# An antibody Fv against ribonuclease HII

The target's very first residue, a methionine, lay within the binding site, where both antibody chains reached it. Beside it ran a loop with a pair of neighbouring histidines. The target was ribonuclease HII from Campylobacterales, and the binder was an Fv with a heavy and a light chain. Every structure and outcome here reflects a model's prediction rather than a laboratory measurement.

Target sequence: MICGIDEAGRGCICGSMFMCGVLGTEETLENLGIKDSKKLSESKRKAIAQELQILAKQHHIAYHIVEKTATQIDSQGLSACLKSALTEITTYFSSQTHTFIFDGNTTFGLTLKAPQTLQTIIKGDSKHLLIGAASILAKVAKDTQMHQLHEQYPHYNLASNKGYGTKAHIQAISQYGYTPFHRRSFAITPTPKL

Starting Fv: VH: EVQLQQSGAELVKPGASVKLSCTASGFTINDYSIHWVKQRPEQGLEWIGRIMPYKNLAKYDPKFQGKATITADTSSNSAYLQLSSLTSEDTAVYYCSRLSRILVLGYWGQGTLVTVSA VL: DIQMTQSPSSLSASLGGKVTITCKASQDIYLDVAWYQHKPGKGPRLLIHYTSKLQPGIPSRFSGSGSGRDYSFSISNLEPEDIATYYCLQYKSGFTFGGGTKLEIK

Here is the predicted structure of the unmutated complex.
């Protein structure tokens, strides 16, 4: 079995980064529409996440989600949080697989000891169903948090921008300040007030 | 406690069919897959197939295509193995099993002996 | 299809002794091997998964090792309760059991 790994919210200016590992076989995931999920609506992506959660309950797959908060990102740095999340996931599944595949082009300096391997795969969420499943679960966790924060802080349009630094989001920060959930260590490009 | 209780021994004639049952307690079968395994006298174990009751989706080893039919009834919390066109090669103990959280066959029924005799 | 060749087919050993059972796969199975104990009138009992990982409640006198195609299972400090048939299982692609090893203790 292989563990596929991906994160969501790496580039956001608000809220947590979530990283997910999914253990299983690609055969188990073939008919869920995972490879096309990035083209789907938020509601359809959530439906696939619910199917993945059912498969995990049935022990056809296993998954683990790691959250790194805005406070953790500000105090430790984004790369350190990503490395820490990778370490937590690879440790969590270490008794069930030695083979880990992670979306992207860097492991943030994480090197596993033999016989464990951690490979990066550019556009891995489109190439491997286990990475694609991890991407969906991480993204749904991120989107769920952003909807919850929007209810608490409605001026920032978090339900729509999902924590990304849109023009309207940056303008809301200029007008209302940061929330406790903003990544204050991230540079934002000020947009002139209109 | 997770348990799988299988139906009693069967004595059947060649060419007949038989339907074996596996009733779960301590879990709802709709939340899991149920697997079937064959053990011939003085021989090893063979995986037959499994059913995912949630999707009503069965999968079989190619050797058992056309021989075995696996079904489930969520209202009785039971899975079934039907064997058709019985021959002496079908004389065996048949087990039902469920995956554990480590994704292998971790829970097993007690087995059902099927004897095919003229 | 992955074949599993288990040996020996039977063993006899003394109490307190040690035995080793082997399984050879027809191709690399990347540590996806489990070991079962089977006693008459009961279903198989899972002892070890992922080559060497003991199930909760299984005594440490049971052990597993191996890589590639070649896997081993050992029981040390043999006890009367260890009288059983033992099977390997590969689970890399489908499920294939070894032929079994009957263990008797003198």
């Amino acid at each position: 079995m292989i563990c596929g790994i991906d994160e969501a919210g790496r580039g956001c200016i608000c809220g947590s980064m979530f990283m997910c590992g999914v253990l299983g076989t690609e055969e188990t995931l073939e008919n869920l529409g995972i490879k096309d999920s990035k083209k789907l609506s938020e509601s359809k992506r959530k439906a696939i996440a619910q199917e993945l959660q059912i498969l995990a309950k049935q022990h056809h797959i296993a998954y683990h989600i790691v959250e790194k908060t805005a406070t953790q990102i500000d105090s430790q740095g984004l790369s350190a949080c990503l490395k820490s999340a990778l370490t937590e996931i690879t440790t969590y599944f270490s008794s069930q697989t030695h083979t880990f595949i992670f979306d992207g082009n860097t492991t943030f300096g994480l090197t596993l000891k033999a016989p464990q391997t951690l490979q990066t795969i550019i556009k891995g969420d489109s190439k491997h169903l286990l990475i694609g499943a991890a991407s969906i679960l991480a993204k749904v966790a991120k989107d769920t948090q952003m909807h919850q924060l929007h209810e608490q802080y409605p001026h920032y349009n978090l339900a729509s921008n999902k924590g990304y630094g849109t023009k309207a989001h940056i303008q809301a920060i200029s007008q209302y300040g940061y929330t406790p959930f903003h990544r204050r260590s991230f540079a934002i490009t000020p947009t002139p007030k209109l | 406690e997770v348990q799988l209780q299988q139906s009693g021994a069967e004595l059947v004639k060649p060419g007949a069919s038989v339907k074996l049952s596996c009733t779960a307690s301590g879990f709802t079968i709709n939340d899991y897959s149920i697997h079937w395994v064959k053990q011939r006298p003085e021989q090893g174990l063979e995986w037959i197939g499994r059913i995912m009751p949630y999707k009503n989706l069965a999968k079989y080893d190619p050797k058992f295509q056309g021989k075995a039919t696996i079904t489930a009834d969520t209202s009785s919390n039971s899975a079934y193995l039907q064997l058709s066109s019985l021959t002496s090669e079908d004389t065996a103990v048949y087990y039902c099993s469920r995956l554990s959280r480590i994704l292998v066959l971790g829970y097993w029924g007690q087995g059902t002996l099927v004897t095919v005799s003229a | 299809d992955i074949q599993m060749t288990q040996s020996p087919s039977s063993l006899s050993a003394s109490l307190g002794g040690k035995v080793t059972i082997t399984c050879k796969a027809s191709q690399d199975i990347y540590l996806d091997v489990a070991w079962y104990q089977h006693k008459p009138g009961k279903g198989p009992r899972l002892l070890i998964h992922y080559t060497s990982k003991l199930q909760p409640g299984i005594p440490s006198r049971f052990s597993g090792s191996g890589s590639g195609r070649d896997y081993s299972f050992s029981i040390s400090n043999l006890e009367p309760e260890d009288i059983a048939t033992y099977y390997c299982l590969q689970y890399k692609s489908g499920f294939t059991f070894g032929g079994g090893t009957k263990l008797e203790i003198k």

Numbering is sequential along each chain, and binder residues are marked heavy or light. Each round changed the running best, initially the starting Fv, and was compared with it.

## The histidine loop and its flanks

Round 1 made heavy Leu99Val, and the model expected diminished binding. The leucine, in CDR-H3, had rested against target His59 and His60. Valine is shorter and branches nearer the backbone, so it may have failed to reach the rings. The variant could not be placed with confidence and was dropped.

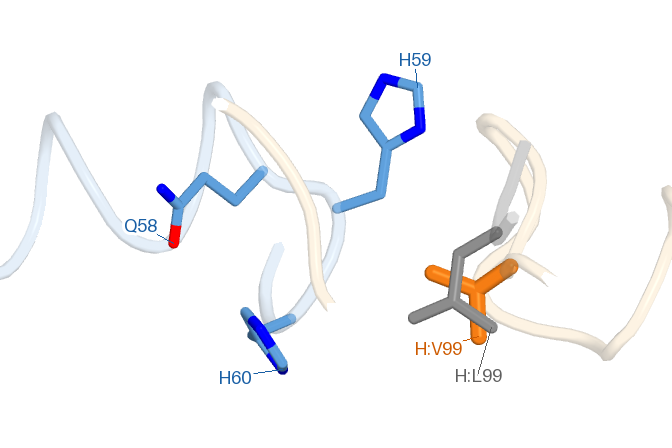
Heavy Leu99Val by target Gln58, His59 and His60, with the old side chain gray, the new one orange and target residues blue. Each close-up shows one of several predicted models, with close polar atoms joined by dashes; the text follows the consensus of the predictions, so the two can differ.

With light Asp32Asn + light Lys53Asn in round 2, the binder was predicted to bind less strongly. Light Asp32, in CDR-L1, had hydrogen-bonded to the backbone of target Met1, while light Lys53, in CDR-L2, had leaned on target Ser95. Both changes removed a charge, but no reliable arrangement emerged and neither could be blamed individually. The pair was discarded.

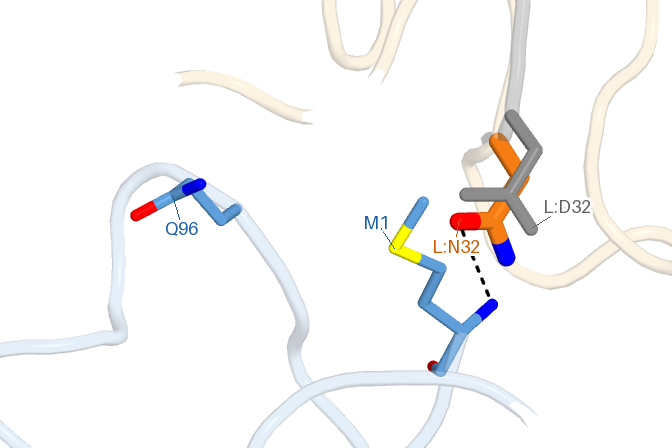
Light Asp32Asn near target Met1 and Gln96.

Round 3 introduced heavy Asp31Glu, which was likely to impair engagement, according to the model. The CDR-H1 aspartate had lain against target Lys57 and formed a salt bridge with it. Glutamate keeps the charge but adds a carbon, so spacing probably mattered too. Its own contacts were uncertain, and aspartate stayed.

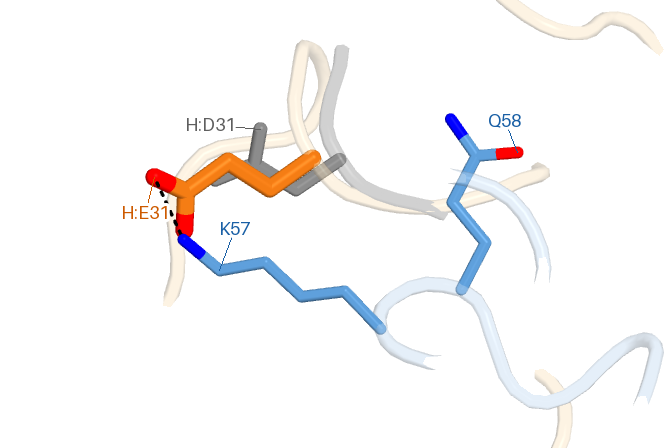
Heavy Asp31Glu beside target Lys57 and Gln58.

Given heavy Arg101Pro in round 4, the model expected improved binding. Old and new residues alike sat against target His59. Proline may have stiffened CDR-H3 while preserving that contact without a long, charged side chain. This became the running best.

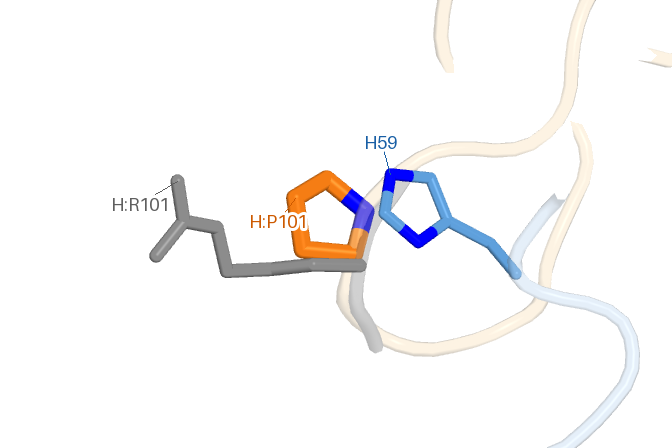
Heavy Arg101Pro next to target His59.

## The target's glutamates and the middle of CDR-H3

Round 5 combined heavy Lys55Arg + light Asp32Gln, and predicted binding was far weaker. The CDR-H2 lysine had formed a salt bridge with target Glu51, and the aspartate had both touched and hydrogen-bonded to target Met1. Arginine offers a bulkier positive group, while glutamine is longer than aspartate and neutral. With no dependable model of the complex, their effects could not be separated, and neither was kept.

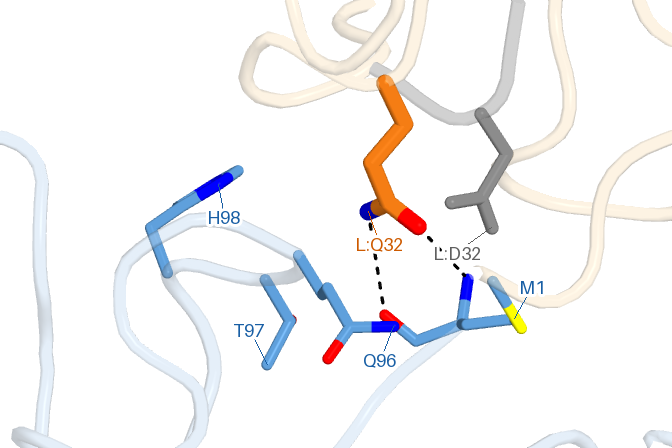
Light Asp32Gln with target Met1, Gln96, Thr97 and His98.

When the binder took on light Ser93Thr in round 6, its modelled engagement was roughly preserved. The CDR-L3 serine had hydrogen-bonded to target Glu27, whereas threonine only grazed it. That bond apparently contributed little, and the running best stood.

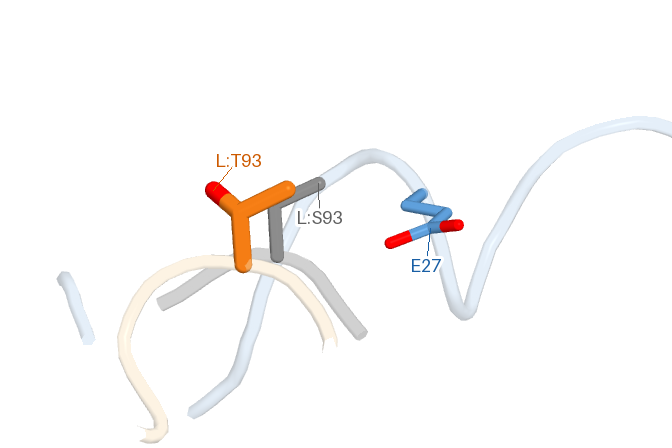
Light Ser93Thr near target Glu27.

For heavy Pro101Tyr, in round 7, the model expected diminished binding. Proline had nestled against target His59. Tyrosine can stack with histidine, but here its placement was unresolved. Like the original arginine, it is larger than proline and leaves the backbone freer, suggesting that this position suited a compact, rigid residue. Proline remained.

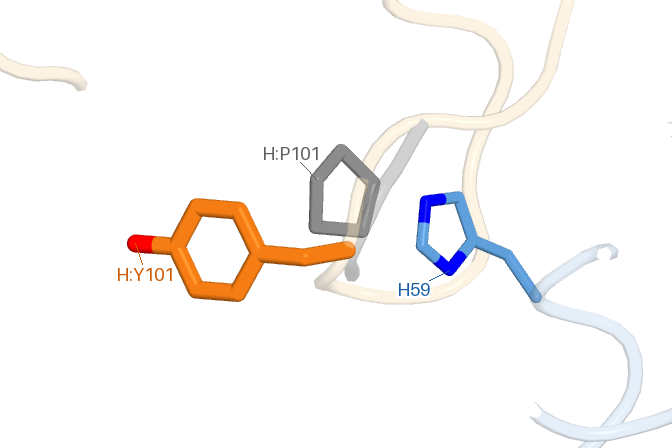
Heavy Pro101Tyr beside target His59.

After heavy Ile102Val in round 8, the binder was predicted to bind more strongly. Both side chains only brushed target Gln96, and neighbouring heavy Leu103 lost its contact with target His60. The contacts did not explain the gain, but valine joined the running best.

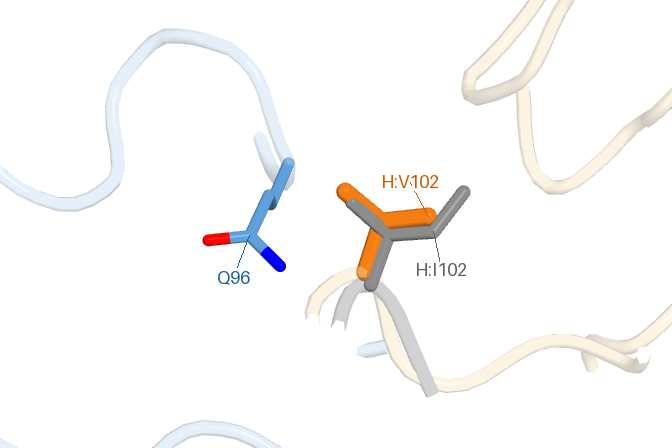
Heavy Ile102Val near target Gln96.

## The heavy chain around the histidines

Round 9 tried heavy Leu99Gly, and modelled engagement was severely impaired. Glycine removed the side chain that had covered target His59 and His60, and the model could no longer settle on a position for the Fv. The loss exceeded that seen earlier with valine, consistent with a need for hydrophobic bulk here, though a looser loop may also have contributed. Leucine was retained.

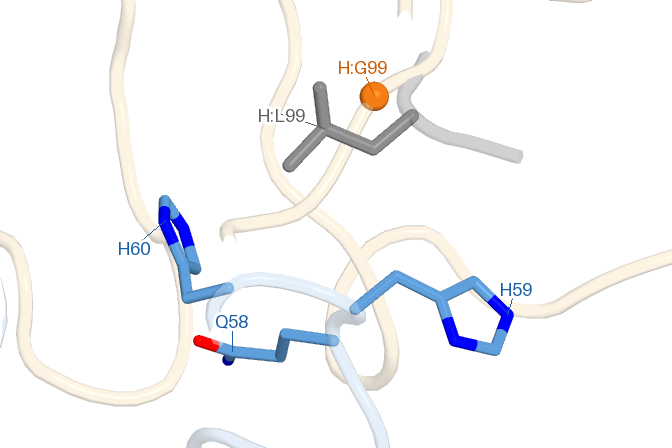
Heavy Leu99Gly, laid onto the earlier design's pose, with target Gln58, His59 and His60.

Given heavy Ser33Asp + heavy Leu99Ile in round 10, the model expected greatly diminished binding. The CDR-H1 serine had sat against target His60 and hydrogen-bonded to it, while the leucine had met both histidines. Aspartate put a charge into this close-fitting spot, and isoleucine kept leucine's size but shifted its branch. Either could have disturbed the fit, and the new contacts were too uncertain to tell. Both were rejected.

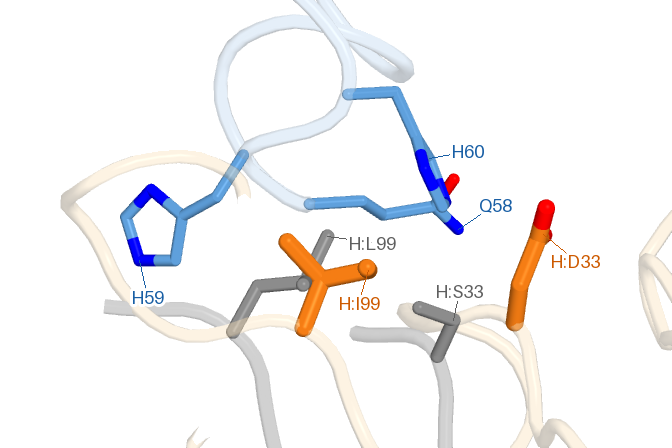
Heavy Ser33Asp + heavy Leu99Ile around target Gln58, His59 and His60.

With heavy Tyr32His + light Lys53Asn in round 11, predicted binding was stronger. The CDR-H1 tyrosine had pressed against target Gln58 and His59, and the smaller histidine merely skimmed those residues and target Lys57. Where the lysine had simply touched target Ser95, asparagine hydrogen-bonded to its backbone, a role that suits a short amide. The new bond was a plausible benefit, but neither change was tested alone. Both entered the running best. In hindsight, this cast suspicion on light Asp32Asn in round 2, although the background had since changed.

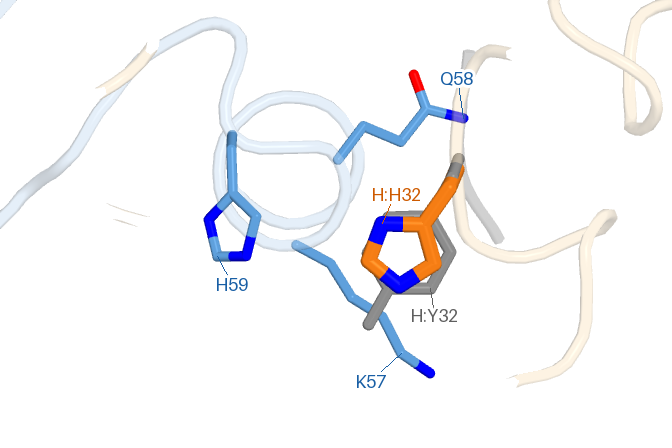
Heavy Tyr32His by target Lys57, Gln58 and His59.

Round 12 brought heavy Leu103Pro, which the model judged likely to impair engagement sharply. This CDR-H3 leucine had fitted among target Met1, Leu23, His59 and Ile61, a largely hydrophobic patch. Proline probably lacked the reach to fill it and may have bent the loop. The variant had no trustworthy placement and was set aside.

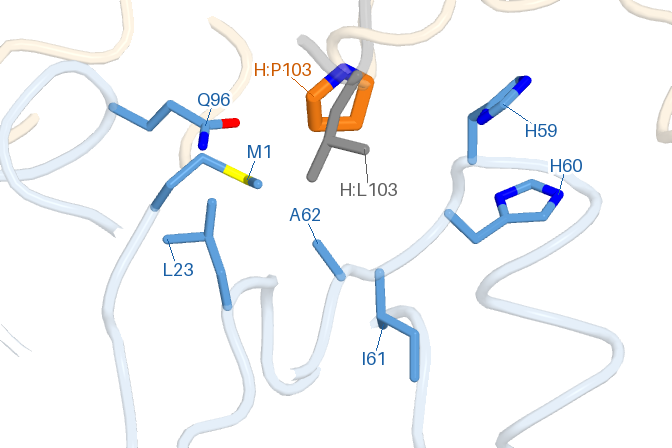
Heavy Leu103Pro among target Met1, Leu23, His59, His60, Ile61, Ala62 and Gln96.

## The light chain around target Met1

Given light Asp32Ile in round 13, the model expected much poorer binding. Isoleucine still lay against target Met1 but could not make aspartate's hydrogen bond to its backbone. Elsewhere, heavy Leu103 regained target His60, heavy Met52 lost it, and light Ser93 lost its bond to target Glu27. Every variant replacing this aspartate had fared worse, including those with neutral amides. Its negative charge may therefore have mattered, perhaps by complementing the target's amino terminus. Aspartate stayed.

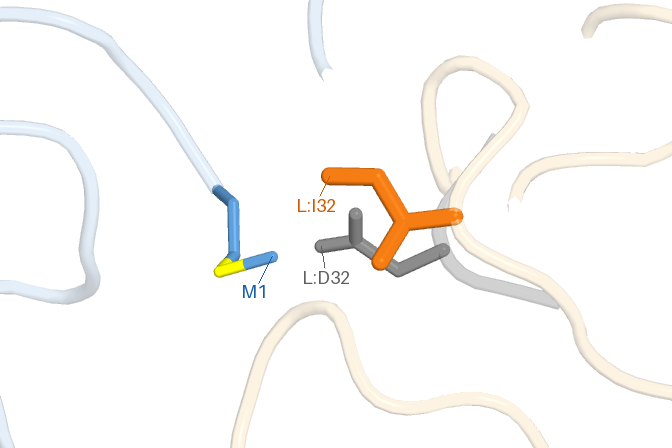
Light Asp32Ile against target Met1.

With light Lys92Pro in round 14, the binder was predicted to bind more strongly. The CDR-L3 lysine had made only glancing contact with target Thr25, while proline fitted against both Thr25 and Met1. Heavy Leu103 also traded target His59 for His60. A compact, nonpolar ring seemed to suit the surface beside the methionine, and the change was carried into the running best.

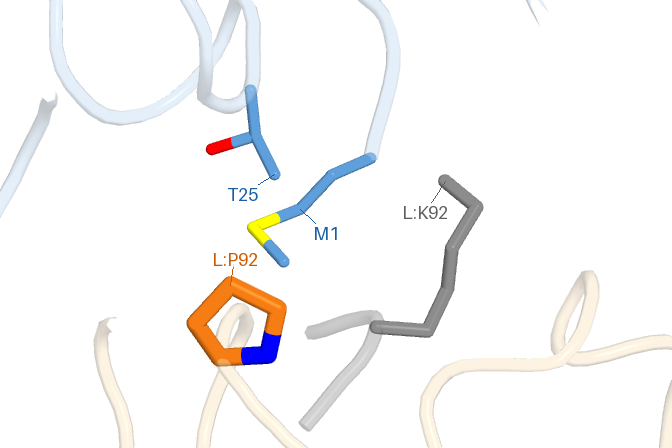
Light Lys92Pro with target Met1 and Thr25, the old binder laid onto the new pose.

When the binder took on light Ser93Asn in round 15, predicted engagement was about the same. Serine had hydrogen-bonded to target Glu27, whereas asparagine touched and bonded to both Glu27 and Thr25. As with threonine, altered contacts made little difference, which suggested a tolerant position. Serine was kept.

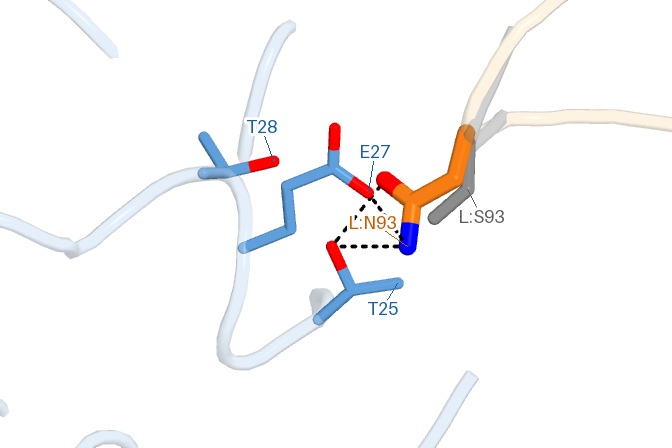
Light Ser93Asn near target Thr25, Glu27 and Thr28.

Given light Tyr50Val in round 16, the model expected diminished binding. The CDR-L2 tyrosine had spread across target Gln96, Thr97 and His98 and hydrogen-bonded to the His98 backbone. Valine reached only Gln96. Light His49 also lost its bond to the backbone of target Ser95, light Asn53 no longer nestled against that serine, and heavy Leu103 left target Leu23. Light Ser93 gained a bond to target Thr25, but this apparently could not make up for the missing ring and hydroxyl. Tyrosine remained.

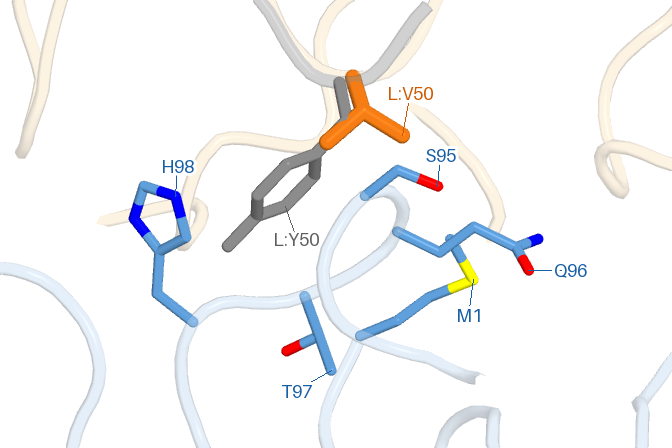
Light Tyr50Val with target Met1, Ser95, Gln96, Thr97 and His98.

## The whole interface

The best design came from round 14 and carried heavy Tyr32His + heavy Arg101Pro + heavy Ile102Val + light Lys53Asn + light Lys92Pro. It was predicted to bind far better than the starting Fv, with moderate confidence in the modelled interface.

Final Fv: VH: EVQLQQSGAELVKPGASVKLSCTASGFTINDHSIHWVKQRPEQGLEWIGRIMPYKNLAKYDPKFQGKATITADTSSNSAYLQLSSLTSEDTAVYYCSRLSPVLVLGYWGQGTLVTVSA VL: DIQMTQSPSSLSASLGGKVTITCKASQDIYLDVAWYQHKPGKGPRLLIHYTSNLQPGIPSRFSGSGSGRDYSFSISNLEPEDIATYYCLQYPSGFTFGGGTKLEIK

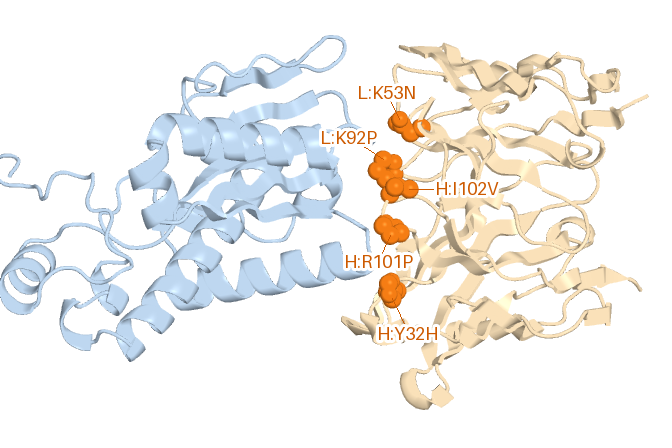
The final complex, with the target pale blue, the binder pale orange and side chains that differ from the start as orange spheres.

Around target His59 and His60, the predictions favored leucine at heavy 99 and proline at heavy 101, with leucine at heavy 103 extending to the hydrophobic patch of target Met1, Leu23 and Ile61. Target Met1 was best served by aspartate at light 32 and proline at light 92. The target loop from Ser95 to His98 suited a broad, hydrogen-bonding tyrosine at light 50, and valine at heavy 102 was preferred for unclear reasons.

Salt bridges flanked this core, joining heavy Asp31, Lys55 and Lys59 to target Lys57, Glu51 and Glu27 respectively. Heavy Ser33, His32 and Lys55 and light Asn53 were tested only in pairs, and heavy Lys59 not at all, so their individual value remained uncertain. Light 93 tolerated the small polar residues tried. The predictions argued against shrinking the CDR-H3 leucines or light Tyr50, lengthening heavy Asp31, placing a large side chain at heavy 101, or giving up the aspartate beside target Met1.